Substitutions in an antibody Fv against a Bacteroidota thioesterase

Target thioesterase: MVKYVNKIRVRYNETDKMGIVYHGNYAVYFEASRLEMLRSRGLSYREMEEMGVMLPVAELKVKYIKSAYYDDVLDVEVTLRQKPSVRVLFDYSITNQNGELVATGSVTLACVDAVTRRPCRAPEYFLKCFPEFE

Starting Fv, with heavy chain (HC) and light chain (LC) each numbered sequentially: VH: EVKLQESGGGLVQPGGSMKLSCVASGFTFSEYYMSWVRQSPEKGLEWVAEIATPFFNYATHYAESVKGKFIISRDDSKSRLYLQMNSLRAEDTGIYYCVLLSEEDPDFDYWGQGTSVTVSS VL: DIQLTQSPAFMAASPGEKVTITCSVSSSIKTDKLHWYQQKSETSPKPWIYGTSNLASGVPVRFSGSGSGTSYSLTISSMEAEDAATYYCQQTYTVEITFGGGTKLEIK

Predicted complex (target, then binder):
Amino acid sequence: MVKYVNKIRVRYNETDKMGIVYHGNYAVYFEASRLEMLRSRGLSYREMEEMGVMLPVAELKVKYIKSAYYDDVLDVEVTLRQKPSVRVLFDYSITNQNGELVATGSVTLACVDAVTRRPCRAPEYFLKCFPEFE
Amino acid sequence: EVKLQESGGGLVQPGGSMKLSCVASGFTFSEYYMSWVRQSPEKGLEWVAEIATPFFNYATHYAESVKGKFIISRDDSKSRLYLQMNSLRAEDTGIYYCVLLSEEDPDFDYWGQGTSVTVSS
Amino acid sequence: DIQLTQSPAFMAASPGEKVTITCSVSSSIKTDKLHWYQQKSETSPKPWIYGTSNLASGVPVRFSGSGSGTSYSLTISSMEAEDAATYYCQQTYTVEITFGGGTKLEIK
């Protein structure tokens, strides 16, 4: 498995009237963090789309453990669970600045050919960025 | 065990219609694109049509040679794939296979035994 | 439409002989979108080689595939009697899937 940590500071527009992060924004935190993981390996969604592969979300799970508040600094740990194939499996663990667990979750992405819209295997250029699975 | 079983073939006059059926088992049918592929001595293997999953709103695609004549459909509650064939011509004669064509998993590409369609006067 | 032209249409090979079957594609495609099927008499086609060079489960290691762009091939390093079959190439690069015309391979 391969891990990456993204730091996110909570903004006012991400919170409700009580200053608590709106539950839907955890999905946004997951997305932002997996994009940074891919970018750290030399991959971007734009480049993948230019090469003809899309990664739509097939499944999203979030478990809310502790509230996060405006101006909290969240460590979003992204784990690429296994070698990508027709799916890319990400696990998430979010801790606040005090080391407290805030949320966990998972995202399943489907590999899809951008032209045909058919399911496909993860391309070789994607797999080469994660040699830990070889 | 994955099984695909076609039925509904037979002899039909030019200009006639026929509906093929395929019963699927051994996998979650609604999760997979399904296709029809036909085979004749003259043309060999020809992909005919495909139908997507509910996630892709059951989008359909057809080979140019059958566009406007054939209608692919599926009933996920019954694990059945269908092909309505209209305005049949001699060129449509062949063995019709119900097919799961998987680029996802090279070992999960399954073909039925086929049903014979003969268009002859 | 992408057209696939196989060559030869028919061939025979002696046991132990090297066999090469070619598939010419009318315009360049990606290597992960070119596939091969084996079909024996009275049976449906079986997946054989995926993405140009990856053997399907149970395919003997004497089979290999190669190619890029518009030119692809299937090779048997040492012909065996059980390899007698018809071989088809297929492309899935475009929405309209197309097959080659087939190469019938017989044992001498």

All structures and outcomes here are computed predictions, and none has been checked by experiment.

1. What follows from changing LC lysine 33 to phenylalanine in CDR-L1? Result: Predicted binding is far weaker, so the starting design remains the incumbent, the best so far. LC Lys33 forms a salt bridge with target Asp113, whereas the mutant cannot be placed reliably on the target. An uncharged ring cannot pair with a carboxylate, which probably explains the loss.

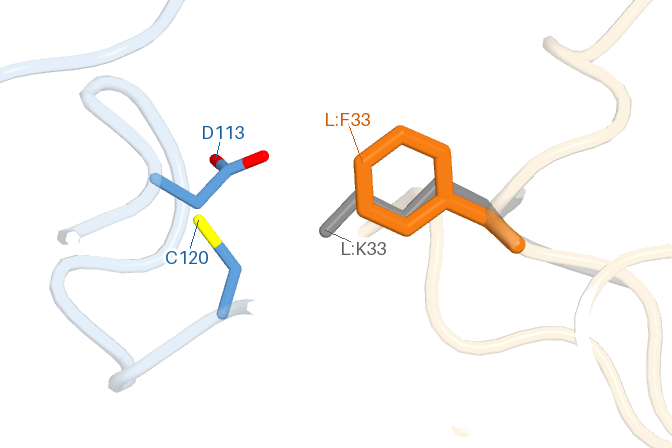
LC lysine 33 to phenylalanine, with the old side chain gray, the new one orange, and target Asp113 and Cys120 blue. Here and below, any dashes link polar atoms that lie close in one sampled model; the discussion ignores those that don't recur across predictions.

2. How does CDR-H3 respond to HC glutamate 103 to alanine with HC glutamate 104 to threonine? Result: The mutant is predicted to bind worse and is dropped. In the incumbent, the HC Glu103 backbone hydrogen-bonds to target Arg121, and HC Glu104 rests against target Val86 and Pro119. The mutant's placement is uncertain. Shorter side chains may cover this patch poorly, but neither substitution can be blamed alone.

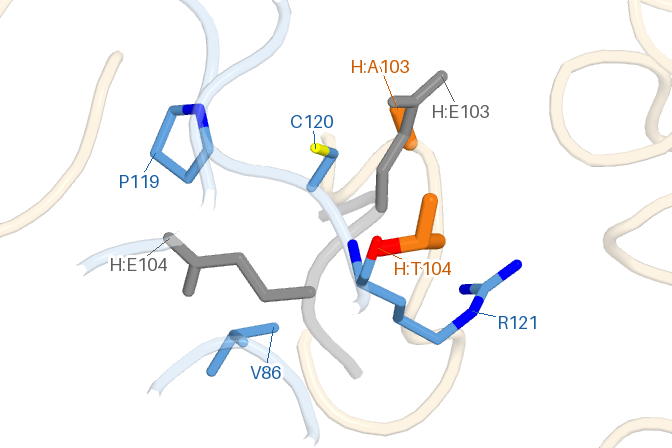
HC glutamate 103 to alanine and glutamate 104 to threonine, laid onto the earlier pose beside target Val86, Pro119, Cys120 and Arg121.

3. What does LC isoleucine 97 to glutamate do in CDR-L3? Result: By the model, this mutant is less likely to bind, and the incumbent stays. LC Ile97 lies against target Arg118, and with glutamate no dependable pose emerges. Although an acid might seem a natural partner for arginine, this position appears to need nonpolar contact.

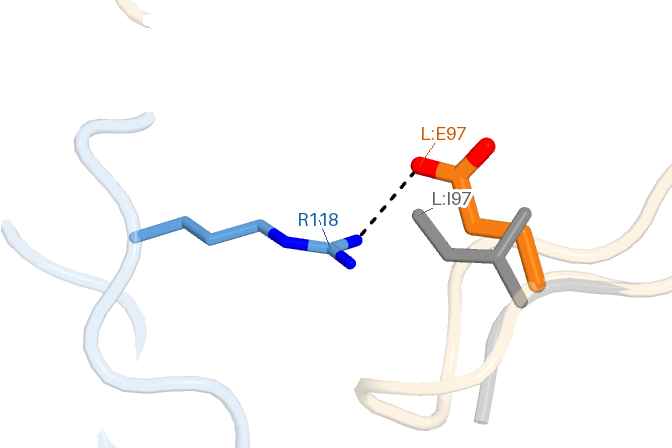
LC isoleucine 97 to glutamate, beside target Arg118.

4. How does LC tyrosine 93 to asparagine, also in CDR-L3, fare? Result: It is predicted to bind better and becomes the incumbent. The tyrosine only grazes target Thr116, and the smaller asparagine grazes target Val115 and Thr116. Nearby, LC Val95 loses its packing against target Thr116. These contacts do not explain the gain.

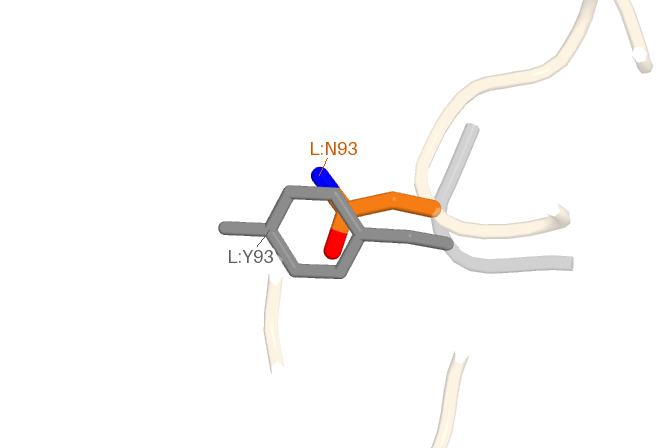
LC tyrosine 93 to asparagine, with no target residue near enough to be drawn.

5. What happens in CDR-H2 with HC phenylalanine 55 to isoleucine and HC phenylalanine 56 to alanine? Result: Predicted binding is weaker, and the pair is discarded. The rings at HC 55 and 56 cover target Pro56 and Val112, respectively, while neither replacement keeps a stable contact. HC Pro106 also leaves target Arg121, though LC Val95 regains target Thr116. The smaller side chains probably cannot reach across this nonpolar surface.

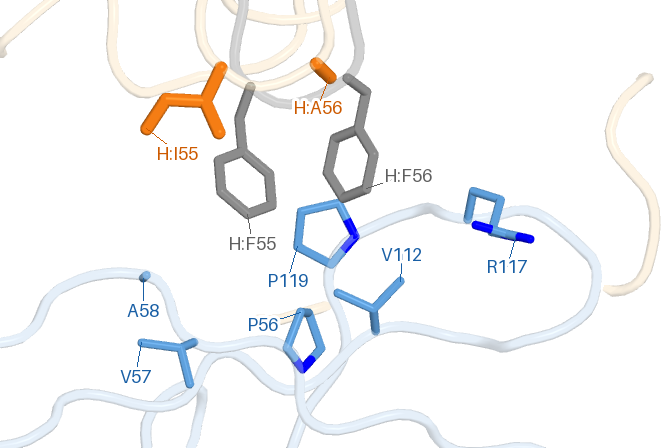
HC phenylalanine 55 to isoleucine and phenylalanine 56 to alanine, with target residues including Pro56 and Val112.

6. What is the effect of HC tyrosine 33 to arginine in CDR-H1, together with HC phenylalanine 55 to methionine? Result: The mutant is predicted to bind worse, leaving the incumbent in place. HC Tyr33 hydrogen-bonds to the backbone of target Arg117 and packs against target Arg118 and Pro119. Arginine keeps only the Arg118 contact and brings two positive charges together. Since HC Met55 still covers target Pro56, position 33 is the likelier cause, though it is not tested alone.

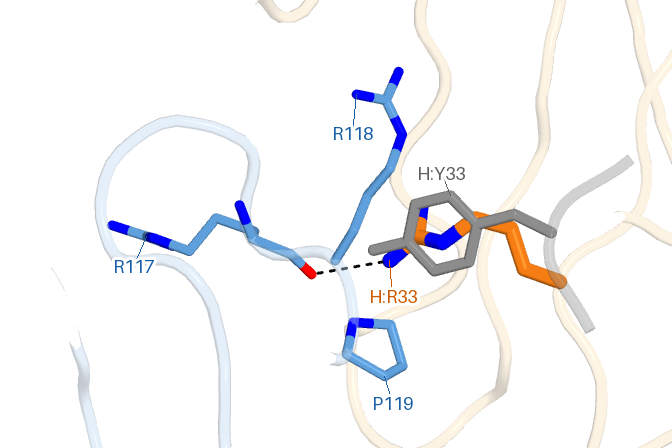
HC tyrosine 33 to arginine, facing target Arg117, Arg118 and Pro119.

7. Does LC valine 95 to glutamine in CDR-L3 alter the prediction? Result: Predicted binding is about the same, so valine stays. Both residues hydrogen-bond through their backbone to target Arg118. Glutamine also packs against target Thr116 and hydrogen-bonds to its backbone, but a new bond may merely repay the cost of taking a polar group out of water.

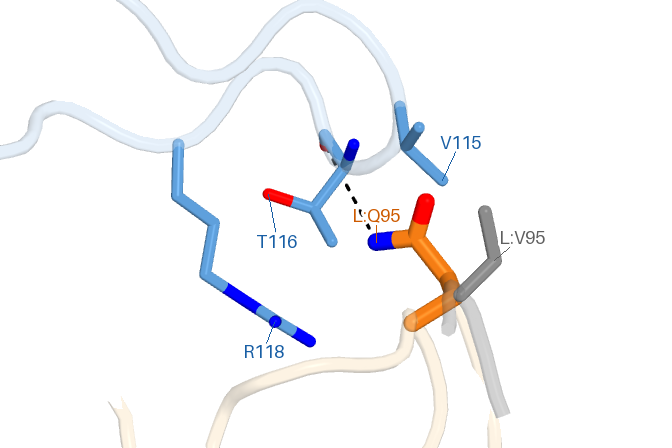
LC valine 95 to glutamine, near target Val115, Thr116 and Arg118.

8. What comes of pairing HC tyrosine 33 to serine with the framework substitution LC tyrosine 50 to leucine? Result: The model rates this mutant less likely to bind, and it is set aside. Its position on the target is unresolved. LC Tyr50 has no consistent contact in the incumbent, so suspicion falls on HC Ser33, which is probably too small to span target Arg117 to Pro119 as the ring does.

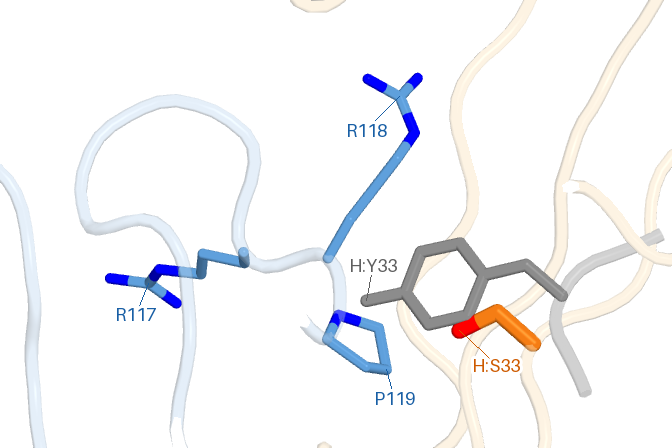
HC tyrosine 33 to serine, beside target Arg117, Arg118 and Pro119.

9. How do HC tyrosine 33 to histidine, HC glutamate 50 to glutamine and LC threonine 94 to phenylalanine act together? Result: Predicted binding is much weaker, and none is kept. All three original residues engage target Arg118: HC Tyr33 by packing, HC Glu50 in CDR-H2 by a salt bridge, and LC Thr94 in CDR-L3 by a backbone hydrogen bond. The mutant finds no trustworthy pose. Neutralizing the acid while reshaping the surroundings plausibly disrupts this site, but the contributions cannot be separated.

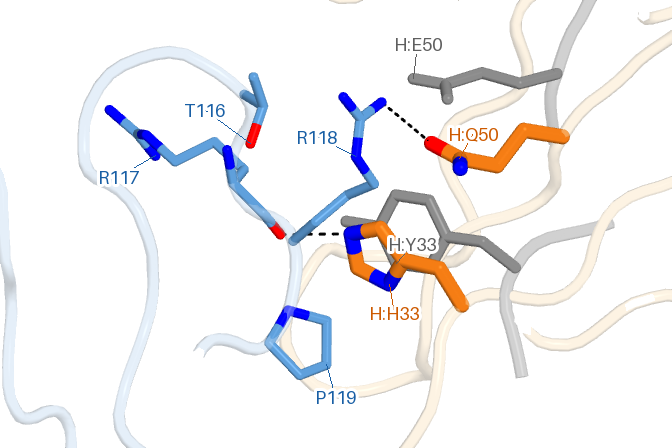
HC tyrosine 33 to histidine and glutamate 50 to glutamine, with target Thr116 through Pro119.

10. What about HC tyrosine 33 to tryptophan, with HC leucine 101 to arginine in CDR-H3? Result: This mutant is predicted to bind better and takes over as incumbent. Tryptophan gives up the tyrosine's hydrogen bond but lies against target Arg117, Arg118 and Pro119. Neither residue at HC 101 makes a lasting contact here. HC Phe55 gains target Val57 and Ala58, and HC Phe56 gains target Pro119 as HC Glu104 loses it. Broader aromatic packing may be the benefit, although the credit belongs to the pair.

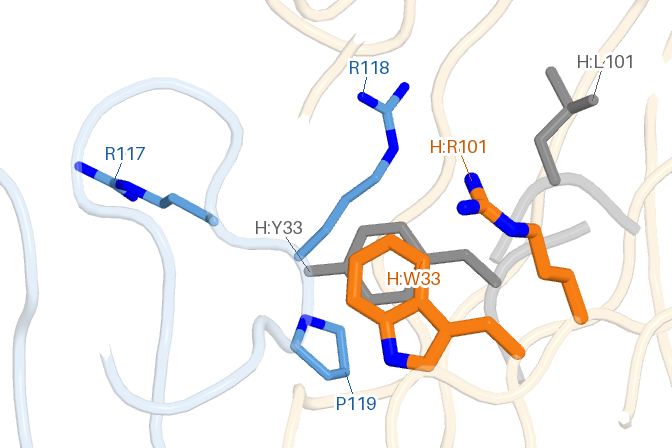
HC tyrosine 33 to tryptophan and leucine 101 to arginine, near target Arg117, Arg118 and Pro119.

11. Where do HC glutamate 103 to leucine and HC proline 106 to glutamine, both in CDR-H3, lead? Result: Predicted binding is stronger, and both are carried forward. HC Glu103 by now packs against target Pro119 and Cys120. Leucine contacts target Val86 and Pro119, a nonpolar patch that plausibly suits it, and retains the backbone bond to target Arg121. HC 106 only brushes that arginine before and after, but the arginine gains a backbone hydrogen bond from HC Asp105 and packing from LC Tyr50. Either substitution could contribute.

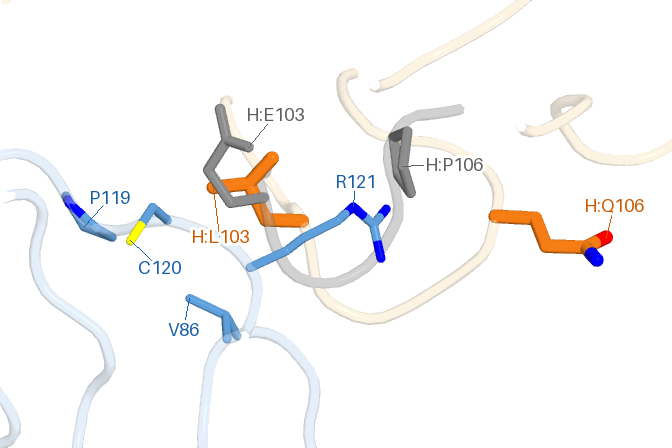
HC glutamate 103 to leucine and proline 106 to glutamine, with target Val86, Pro119, Cys120 and Arg121.

12. What happens with HC leucine 103 to arginine and LC threonine 94 to glycine? Result: The mutant is predicted to bind far worse and is rejected. HC Arg103 loses the leucine's packing and its backbone bond to target Arg121, keeping only a faint touch on target Val86. LC Gly94 preserves the backbone bond to target Arg118. A positive charge on a nonpolar patch bordered by arginine is the likelier problem, though glycine could also loosen CDR-L3.

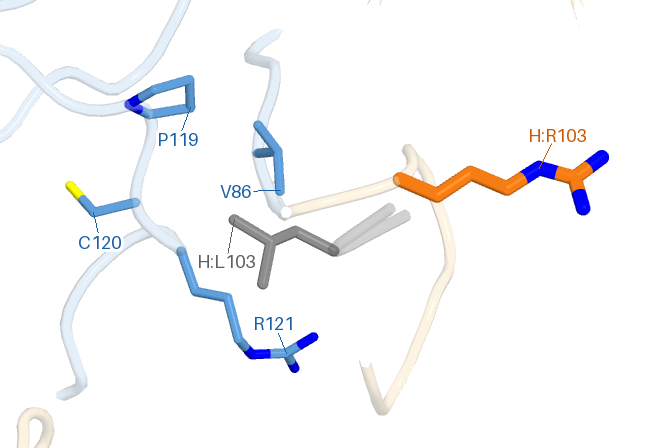
HC leucine 103 to arginine, beside target Val86, Pro119, Cys120 and Arg121.

13. How does the Fv respond to HC alanine 52 to glycine in CDR-H2, HC glutamine 106 to histidine in CDR-H3 and LC glutamate 96 to glutamine in CDR-L3? Result: The mutant is more likely to bind, by the model, and becomes the incumbent. HC 52 and LC 96 make no regular target contact either way, and HC 106 still just skims target Arg121. HC Phe55 gains target Ala110, while HC Glu104 loses a salt bridge with target Arg87 and HC Asp105 its bond to target Arg121. The contacts offer no clear explanation.

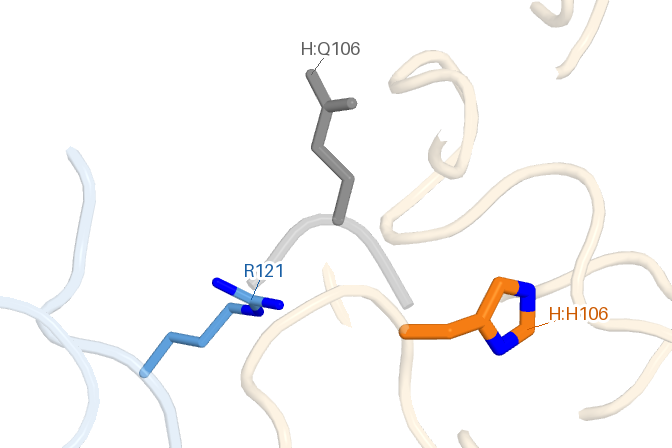
HC glutamine 106 to histidine near target Arg121, with the old binder laid onto the new pose.

14. What follows from HC phenylalanine 55 to tyrosine with HC phenylalanine 56 to isoleucine? Result: Predicted binding is far weaker, so both phenylalanines stay. HC Tyr55 keeps target Pro56, Ala58 and Ala110, losing only Val57. HC Ile56 abandons target Val112 and Pro119 and scarcely reaches Arg117. HC Arg101 also loses a hydrogen bond it has by now formed to the target Pro119 backbone. New contacts, including a salt bridge from HC Glu31 to target Arg87, do not compensate. As in mutant 5, removing the ring at HC 56 is a plausible cause.

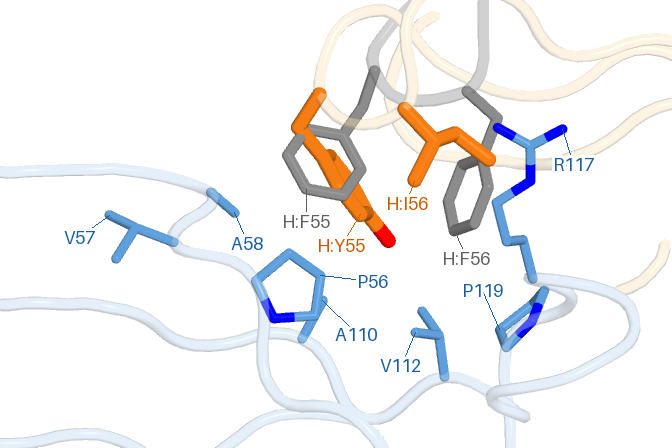
HC phenylalanine 55 to tyrosine and phenylalanine 56 to isoleucine, with target residues including Pro56, Val57, Val112 and Pro119.

15. What do HC glutamate 104 to lysine and LC valine 95 to isoleucine do? Result: Predicted binding is essentially unchanged, and the incumbent stands. HC Glu104 now only grazes target Arg121, and lysine makes no persistent contact, so the charge reversal probably matters little. LC Ile95 matches valine's packing on target Thr116 and its backbone bond to target Arg118.

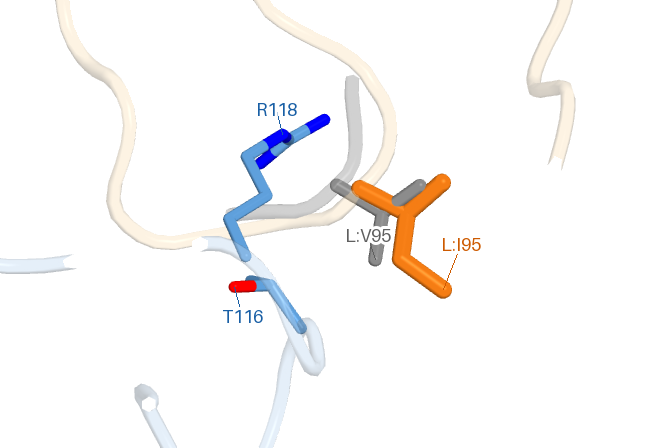
LC valine 95 to isoleucine, beside target Thr116 and Arg118.

The best design is mutant 13, which has a confidently modelled interface and is predicted to bind far better than the start. It carries HC Trp33, Gly52, Arg101, Leu103 and His106, with LC Asn93 and Gln96.

Final Fv: VH: EVKLQESGGGLVQPGGSMKLSCVASGFTFSEYWMSWVRQSPEKGLEWVAEIGTPFFNYATHYAESVKGKFIISRDDSKSRLYLQMNSLRAEDTGIYYCVLRSLEDHDFDYWGQGTSVTVSS VL: DIQLTQSPAFMAASPGEKVTITCSVSSSIKTDKLHWYQQKSETSPKPWIYGTSNLASGVPVRFSGSGSGTSYSLTISSMEAEDAATYYCQQTNTVQITFGGGTKLEIK

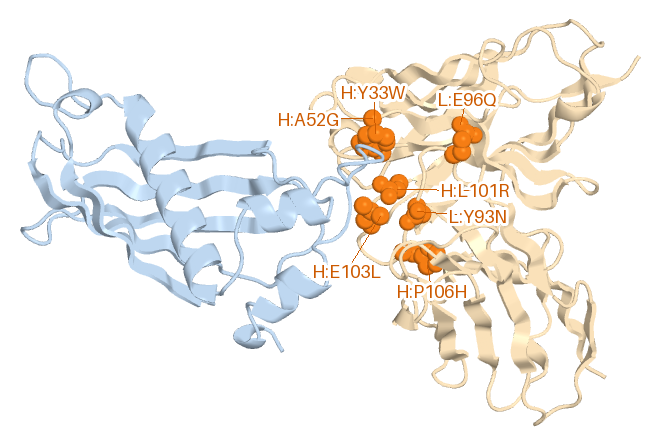
The final complex, with the target pale blue, the binder pale orange and side chains that differ from the start as orange spheres.

The predictions favor a binder that surrounds target Arg118, with an acid at HC 50, a large aromatic at HC 33, a nonpolar side chain at LC 97 and backbone hydrogen bonds from LC 94 and 95. HC Arg101 also packs there and bonds to the target Pro119 backbone. A positive charge at LC 33 is favored opposite target Asp113. On the nonpolar surfaces, the predictions prefer phenylalanine at HC 55 over target Pro56 to Ala58 and Ala110, phenylalanine at HC 56 over target Val112 and Pro119, and leucine at HC 103 against target Val86, Pro119 and Cys120. LC 95 tolerates several side chains, and HC 104 appears tolerant in the final design.

The predictions disfavor phenylalanine at LC 33 and an acid at LC 97. On evidence from combined substitutions, they also argue against arginine at HC 33 or 103, shrinking the rings at HC 33 or 56, and neutralizing HC Glu50.